# Editing a helical minibinder against a Dermatophilus protein

The target is a protein from Dermatophilus congolensis annotated as "polyketide cyclase / dehydrase and lipid transport", and the sequence used here may be just one domain of it.

Target sequence: MPVTTFTETMRGQGFDLCHLRVRLDHPENHDQGFTGTIESGKATGPGFSGPVTGGDVTILAREDNTRVMRYRLDIADPNGPVELHGVKTLRATRRLLPNPLRVWKSTTTITLEATRNGTRISTGTARVHVSDLLPQLCSLHGAVPRFILGFLTRVIR

The site lies toward the C-terminal end and is mostly helical, with leucines, valines and prolines among a few positively charged side chains. Facing it is a 65-residue minibinder with two helices.

Starting binder: NDDYYEYLKMKIVFPAASKIITKKIEEEIEEEKKKGGSKKNKKKEEKEVELVLELFKYLNKYFLA

This is the structural model for those sequences.
Amino acid sequence: MPVTTFTETMRGQGFDLCHLRVRLDHPENHDQGFTGTIESGKATGPGFSGPVTGGDVTILAREDNTRVMRYRLDIADPNGPVELHGVKTLRATRRLLPNPLRVWKSTTTITLEATRNGTRISTGTARVHVSDLLPQLCSLHGAVPRFILGFLTRVIR
Amino acid sequence: NDDYYEYLKMKIVFPAASKIITKKIEEEIEEEKKKGGSKKNKKKEEKEVELVLELFKYLNKYFLA
């Protein structure tokens, strides 16, 4: 089974998700997304700061008329464990080729909610910035052509 | 205006991103040649690479035009 890995950094509104190590298995059909784990990283935000000890991720799974990316991070904070949930949403278009600006903004913007003991401690948005994207691409490893094709075809449809 | 700044970032970033991805693809092709995988799997991977490179050529034209 092909595996793709990369690191990802997202920052904004007091959140700093730094060097998230992502490990993805490839989907079996077009409706499925890439699925995998968050193996390490550092996450800081309003009300928490600590290493990422684990997590789950789904990339570009079909959900109705959208493609969704879902992140769940486990963070070891000194005041108790924090769970961070993130969502990126890309709505389908009727056009053959989607607007590149919409695609960029949708795939680089994440909406975040942090909880501790079932209680929400903060929310906000973060983004993949240019200075973070290029190192992310340089870190890509494993079945790269297949990953890029699978990613782009799901962005389109 | 916020959309305008994002558009400018895209025009600068996309060519660099395309080059990086193309380089990673070429490195994977060279690595697979050294391993000597099965003939059937090798042809399948070459097809996938070809499609990705053609798609990037279209995206570069669309984005930079």

The binder's first helix runs from the target's Trp104 and Arg127, past Leu134 and Leu137, to a loop around Leu140. Its second helix lies against the target's Pro145, Leu149 and Leu152 and reaches Pro100. Throughout, residues numbered up to 65 are the binder's, and higher numbers are the target's.

All structures here are computed, and each change in binding is a structure prediction model's assessment of the interface, not a measurement. Every mutant is built on, and compared with, the template: the best design up to that point.

## Tyrosine in place of Lys24, lysine in place of Leu55

The binder's Lys24 hydrogen-bonds to the backbone of the target's Cys138 and Leu140, while Leu55 rests on Leu152. Predicted binding is reduced, and the model cannot place the mutant reliably. Losing the lysine's hydrogen bonds or setting a charge against a leucine could each be responsible.

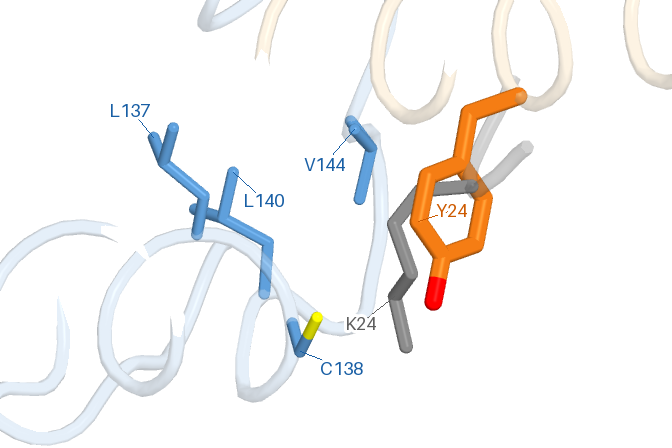
Tyrosine (orange) in place of Lys24 (gray), with the target's Leu137, Cys138, Leu140 and Val144 in blue. Throughout, dashed lines are the polar contacts of just the one model drawn; the description keeps to bonds found in a majority of the models.

## Valine in place of Lys24, tryptophan in place of Glu48

This mutant changes the same backbone-bonding lysine, along with Glu48, which lies against the target's Arg146. It scores below the template, with no trustworthy pose. Valine's side chain cannot form hydrogen bonds, though the bulky tryptophan may also contribute.

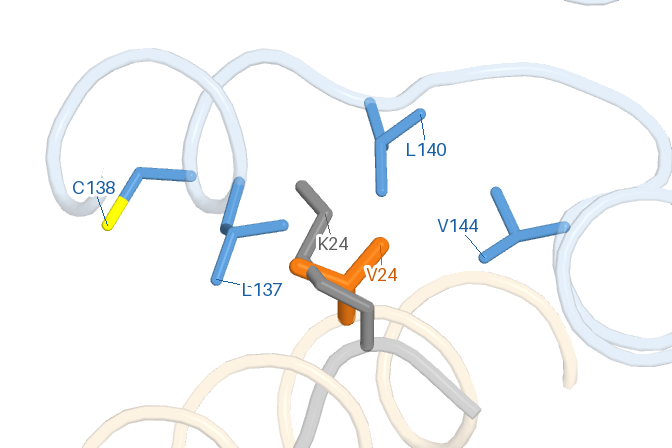
Valine in place of Lys24, near the target's Leu137, Cys138, Leu140 and Val144.

## Lysine in place of Glu6, valine in place of Leu51

Glu6 hydrogen-bonds to the target's Trp104 and forms a salt bridge with Arg127; Leu51 touches Leu149. The predicted effect is negative, and the binding mode becomes uncertain. Repulsion between the new lysine and the target's Arg127 and Lys105 is plausible, but neither edit is tested alone.

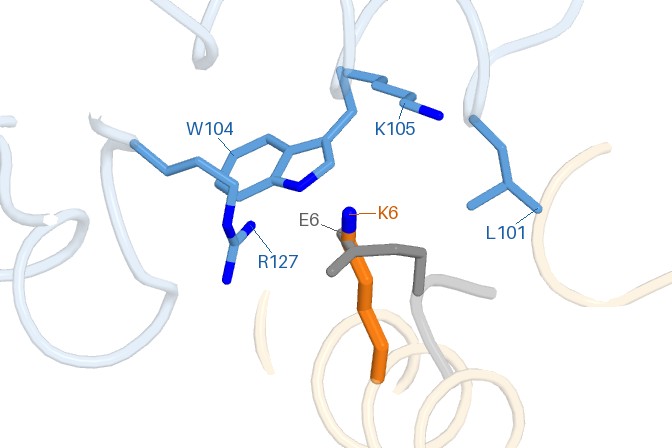
Lysine in place of Glu6, beside the target's Leu101, Trp104, Lys105 and Arg127.

## Leucine in place of Ala16

The small Ala16 sits against the target's Leu134. With leucine there, predicted binding is essentially unchanged. The larger side chain meets the same partner and finds no others, so extra hydrophobic bulk seems to offer little here.

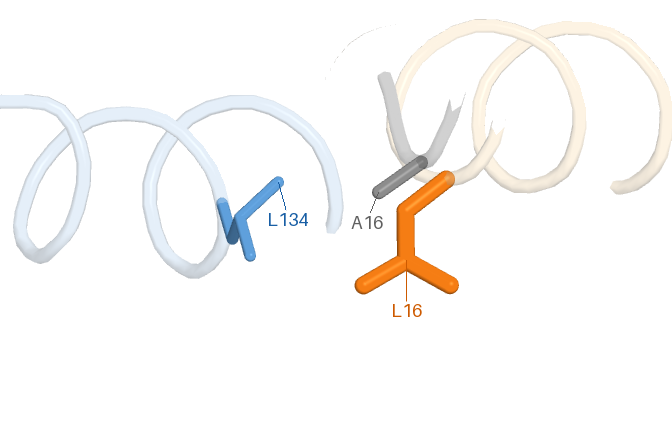
Leucine in place of Ala16, next to the target's Leu134.

## Proline in place of Glu6, arginine in place of Tyr62

Glu6 holds the target's Trp104 and Arg127, and Tyr62 leans on Pro100. The pair of edits is computed to be unfavorable, leaving no dependable pose. Proline may disturb the first helix, while arginine gives up a ring that suits a proline surface.

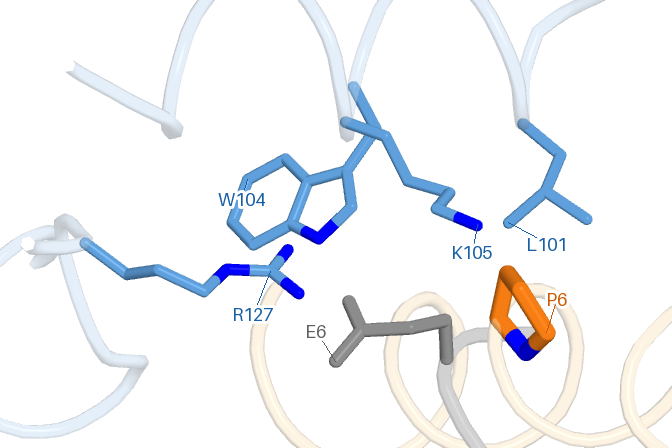
Proline in place of Glu6, overlaid on the earlier design's pose, with the target's Leu101, Trp104, Lys105 and Arg127.

## Serine in place of Leu51

Leu51 makes a hydrophobic contact with the target's Leu149. The mutant scores level with the template. Serine still reaches Leu149, although Asp3 loses touch with Leu101 and Glu28 loses its hydrogen bond to Val144. Position 51 appears not to need a large side chain, which points suspicion for the earlier valine mutant toward its other edit, lysine at position 6.

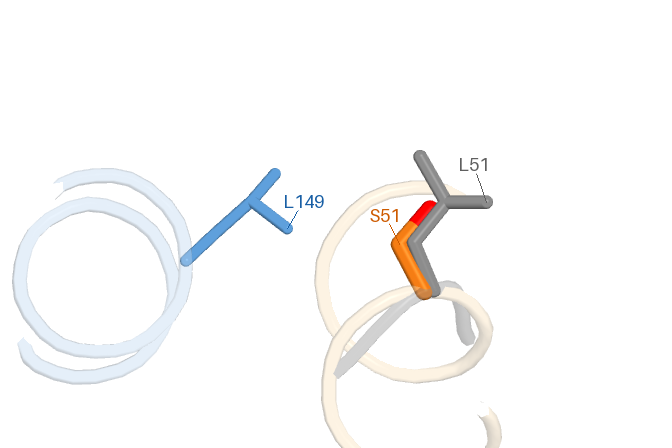
Serine in place of Leu51, next to the target's Leu149.

## Arginine in place of Ile25, leucine in place of Phe56

Ile25 rests on the target's Pro145, and Phe56 on Ile148. This mutant is inferior by the score, and the model settles on no convincing arrangement. A charge on a nonpolar patch may be costly, as may the loss of the aromatic ring.

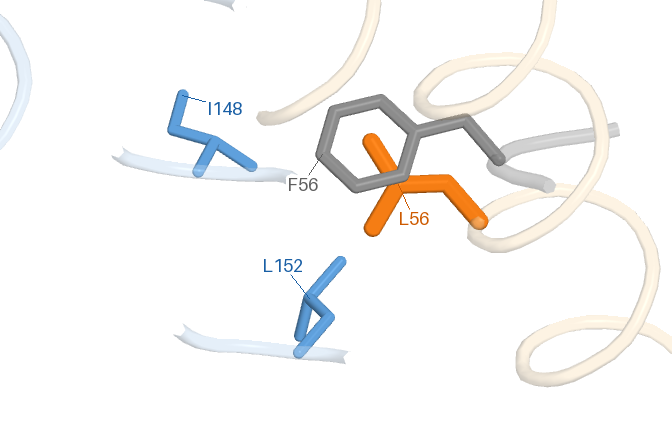
Leucine in place of Phe56, near the target's Ile148 and Leu152.

## Isoleucine in place of Asp2

Asp2, at the start of the first helix, has no lasting contact with the target. The predicted effect is neutral. Isoleucine finds no partner either, as expected for a position outside the interface.

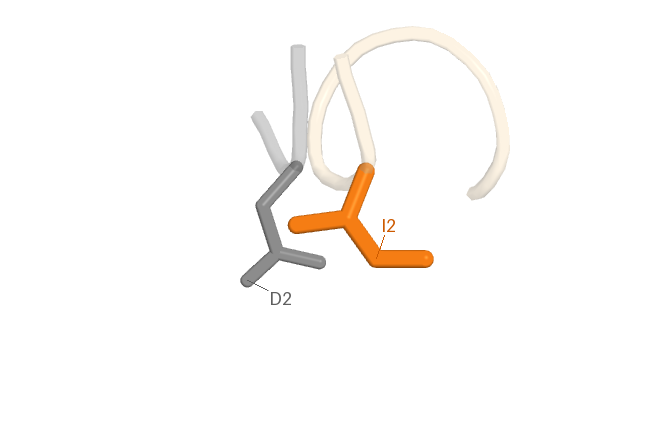
Isoleucine in place of Asp2, with no target residue close enough to draw.

## Tyrosine in place of Glu28

Glu28 lies against the target's Ala143 and Val144 and hydrogen-bonds to their backbone. Predicted binding is improved, and this mutant becomes the template. Tyrosine gives up those hydrogen bonds and lies across Ala143 and Pro145; elsewhere, Lys9 now sits near the like-charged Arg127. Aromatic rings pack well against proline, which probably outweighs the lost polar contacts.

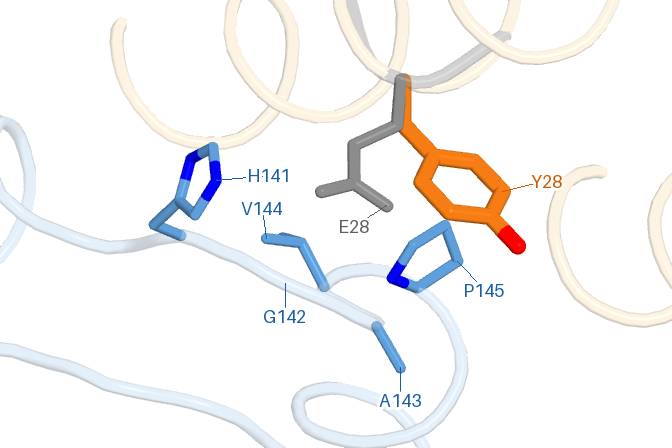
Tyrosine in place of Glu28, beside the target's His141, Gly142, Ala143, Val144 and Pro145.

## Lysine in place of Ile20

Ile20 nestles among the target's Leu134, Leu137 and Cys138. The mutant scores far below the template and has no reliable pose. Since this is a lone edit, the lesson is clearer: the hydrophobic patch probably cannot accommodate a charged group with nothing to pair with.

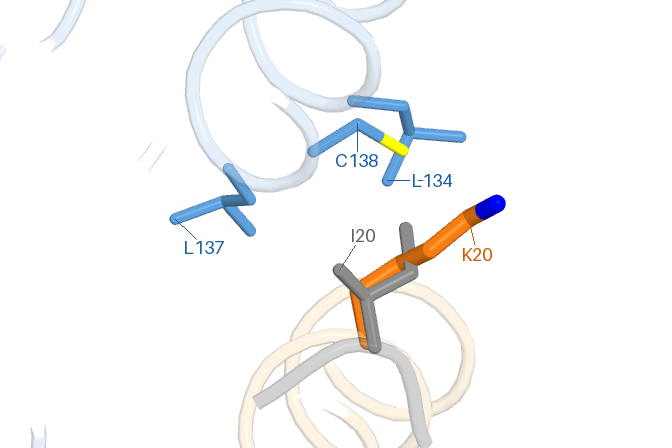
Lysine in place of Ile20, among the target's Leu134, Leu137 and Cys138.

## Isoleucine in place of Val13, serine in place of Glu48

Val13 touches the target's Val130. In the current template, Glu48 forms a salt bridge with Arg146 and also meets Leu149. Predicted binding stays about the same, so neither edit is kept. Isoleucine adds Leu134, serine touches Pro145, and the binder's Glu45 moves against Arg146. Either the salt bridge is dispensable or these new contacts offset it.

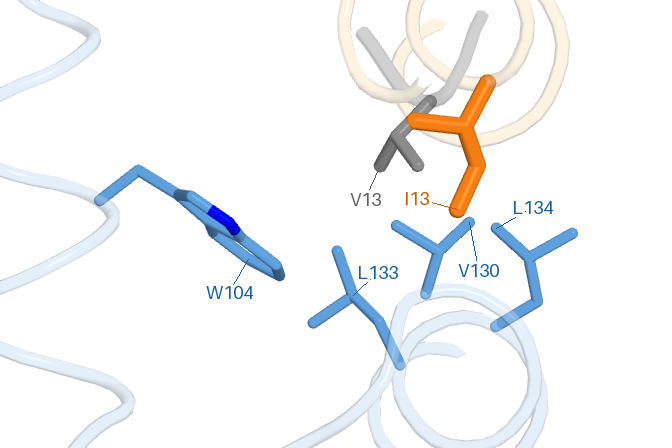
Isoleucine in place of Val13, near the target's Trp104, Val130, Leu133 and Leu134.

## Tyrosine in place of Glu6, glutamate in place of Lys44

Besides bonding to the target's Trp104 and Arg127, Glu6 now lies against Leu101 and Lys105. Lys44 sits near the like-charged Arg146. The mutant is inferior by the score, and its placement is uncertain. Glutamate at 44 should relieve repulsion, so a poor fit of the ring at 6 is a reasonable but untested explanation.

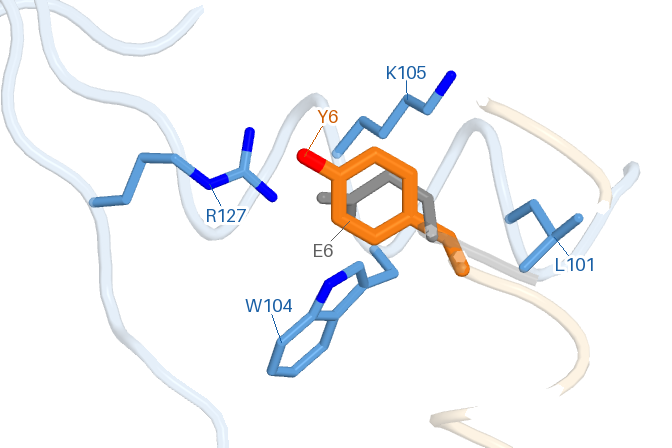
Tyrosine in place of Glu6, beside the target's Leu101, Trp104, Lys105 and Arg127.

## Glutamine in place of Glu6

This edit keeps the shape of Glu6 but removes the charge it pairs with the target's Arg127. Predicted binding is practically unchanged, and the template stays. Glutamine hydrogen-bonds to both Trp104 and Arg127, suggesting that the negative charge itself is not required.

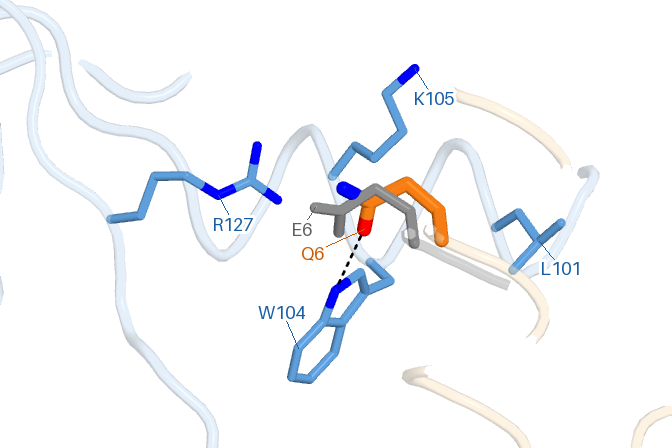
Glutamine in place of Glu6, with the target's Leu101, Trp104, Lys105 and Arg127.

## Alanine in place of Glu6, histidine in place of Phe56

Glu6 reaches the target's Leu101, Trp104, Lys105 and Arg127, whereas Phe56 only grazes Ile148 and Leu152 in this template. The predicted effect is negative. Alanine just brushes Leu101, histidine has no persistent partner, and the binder's Ile21 loses Leu137. Thinner packing at either edited position could account for the drop.

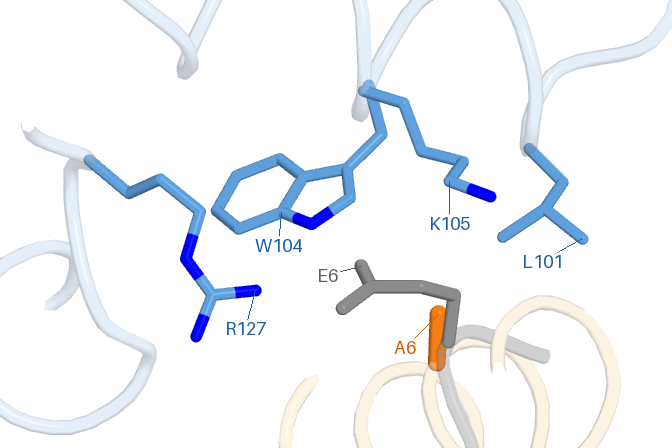
Alanine in place of Glu6, near the target's Leu101, Trp104, Lys105 and Arg127.

## Lysine in place of Ala16, isoleucine in place of Leu55

Ala16 meets the target's Leu134, and Leu55 meets Leu152. The mutant is superior by the score, and both edits enter the template. Each new residue keeps its old partner, while Val13 gains Leu134, Glu6 leaves Lys105, and Lys9 moves away from Arg127. These small shifts do not clearly explain the gain, and neither edit can take the credit alone.

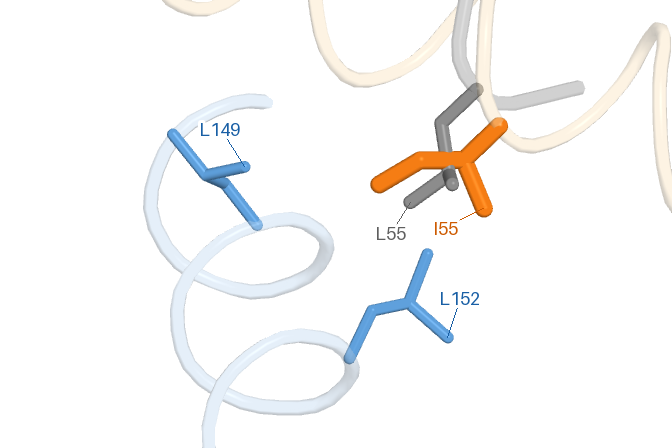
Isoleucine in place of Leu55, beside the target's Leu149 and Leu152.

## Leucine in place of Ile20, glutamate in place of Phe56

Ile20 fills the patch formed by the target's Leu134, Leu137 and Cys138, and Phe56 lightly touches Ile148 and Leu152. Together the edits are computed to be unfavorable. Leucine keeps all three partners, but glutamate holds none. A charge beside hydrophobic residues may be the cost, though leucine's different branching could matter too.

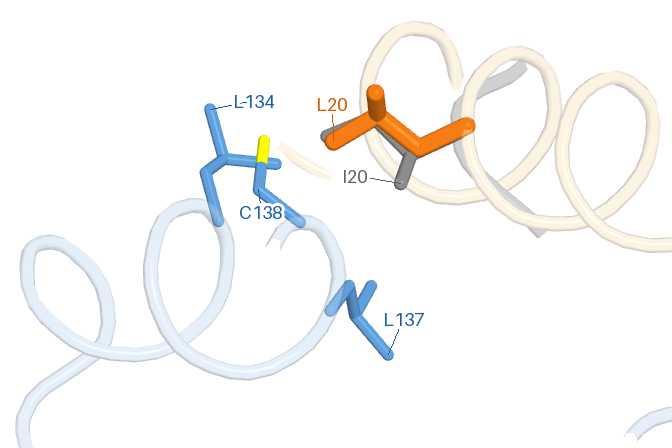
Leucine in place of Ile20, among the target's Leu134, Leu137 and Cys138.

## Methionine in place of Ile25, tryptophan in place of Phe63

Ile25 and Phe63 each rest on a target proline, Pro145 and Pro100 respectively. The mutant scores far above the template and replaces it. Methionine spans Val144 and Pro145, and tryptophan stays on Pro100. Tyr28 gains Gly142 and Glu48 gains Pro145, although a few contacts disappear, including Tyr62's hydrogen bond to the target's Asn99. A flexible chain at one end and a broader ring at the other may seat the binder better, but their shares are unknown.

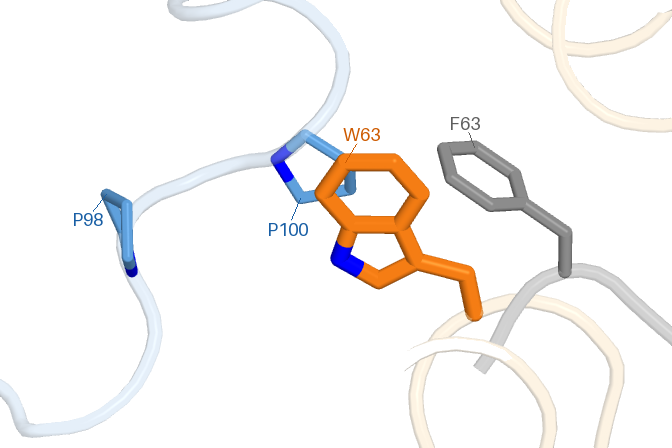
Tryptophan in place of Phe63, with the old binder overlaid on the new pose, near the target's Pro98 and Pro100.

## Valine in place of Ile20, leucine in place of Ile55

Ile20 contacts the target's Leu134, Leu137 and Cys138, and Ile55 contacts Leu152. Predicted binding is reduced. The shorter valine no longer reaches Leu134, the restored leucine still meets Leu152, and Trp63 picks up Val103. An underfilled patch at position 20 is plausible, but so is the loss of any benefit from isoleucine at 55.

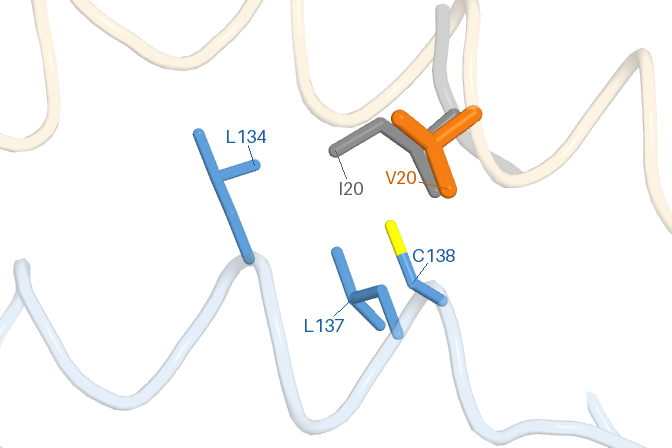
Valine in place of Ile20, near the target's Leu134, Leu137 and Cys138.

## Leucine in place of Glu6, leucine in place of Ala65

Glu6 bonds to the target's Trp104 and Arg127 and touches Lys105, while the terminal Ala65 has no stable partner. The mutant scores about even with the template and is not adopted. Leu65 remains unengaged, and Leu6 lies against Leu101, Trp104 and Lys105. Nonpolar packing can apparently stand in for the polar bonds.

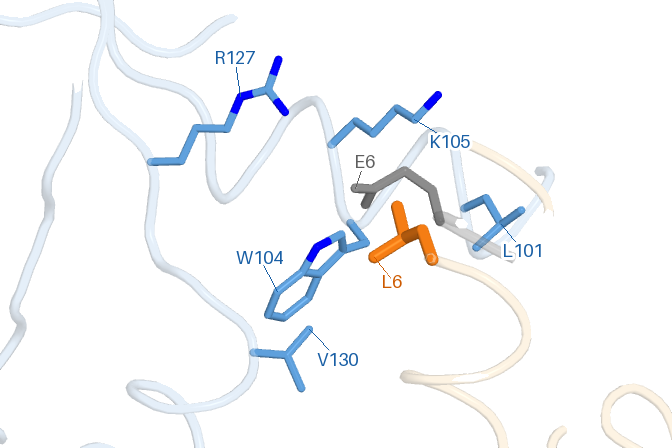
Leucine in place of Glu6, with the target's Leu101, Trp104, Lys105, Arg127 and Val130.

## The resulting design

The best design overall carries lysine in place of Ala16, methionine in place of Ile25, tyrosine in place of Glu28, isoleucine in place of Leu55 and tryptophan in place of Phe63. It scores far above the starting binder, and its interface is predicted with confidence.

Final binder: NDDYYEYLKMKIVFPKASKIITKKMEEYIEEEKKKGGSKKNKKKEEKEVELVLEIFKYLNKYWLA

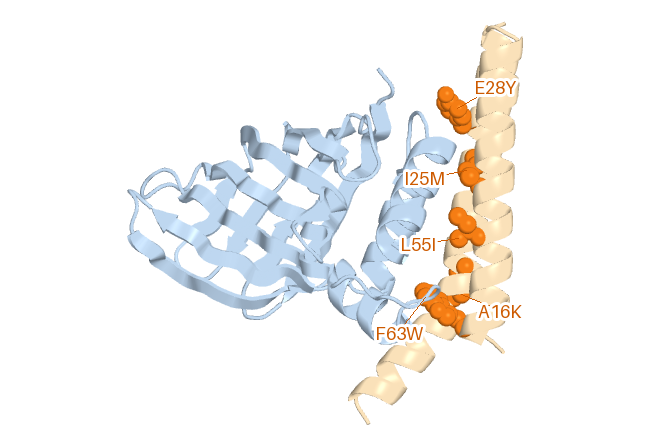
The final complex, with the target pale blue, the binder pale orange and the side chains changed from the start as orange spheres.

## What this target wants from a binder

The predictions favor a hydrophobic center. Binder Ile20 and Ile21 cover the target's Leu134, Leu137, Cys138 and Ile148, while Val52, Ile55 and Phe56 cover Ile148, Leu149 and Leu152. Lysine at 20 is the clearest thing to avoid. Every mutant that changes Ile20, Lys24 or Phe56 scores lower, though mostly in paired edits, so the cautious choice keeps all three, including the lysine's hydrogen bonds to the target backbone.

At the two ends, the predictions favor broad packing on the target's prolines. Tyrosine at 28, against Pro145, helps by itself. Methionine at 25 and tryptophan at 63, the latter against Pro100, give the largest predicted gain as a pair. Lysine at 16 and isoleucine at 55 are likewise supported only together.

Position 6 appears to need a medium-sized side chain that engages the target's Trp104: glutamate, glutamine and leucine score alike, while lysine, proline, tyrosine and alanine occur only in lower-scoring pairs. Positions 2, 51 and 65 look tolerant. Overall, the predictions favor well-fitted nonpolar contacts over salt bridges, with charged groups kept out of the hydrophobic center.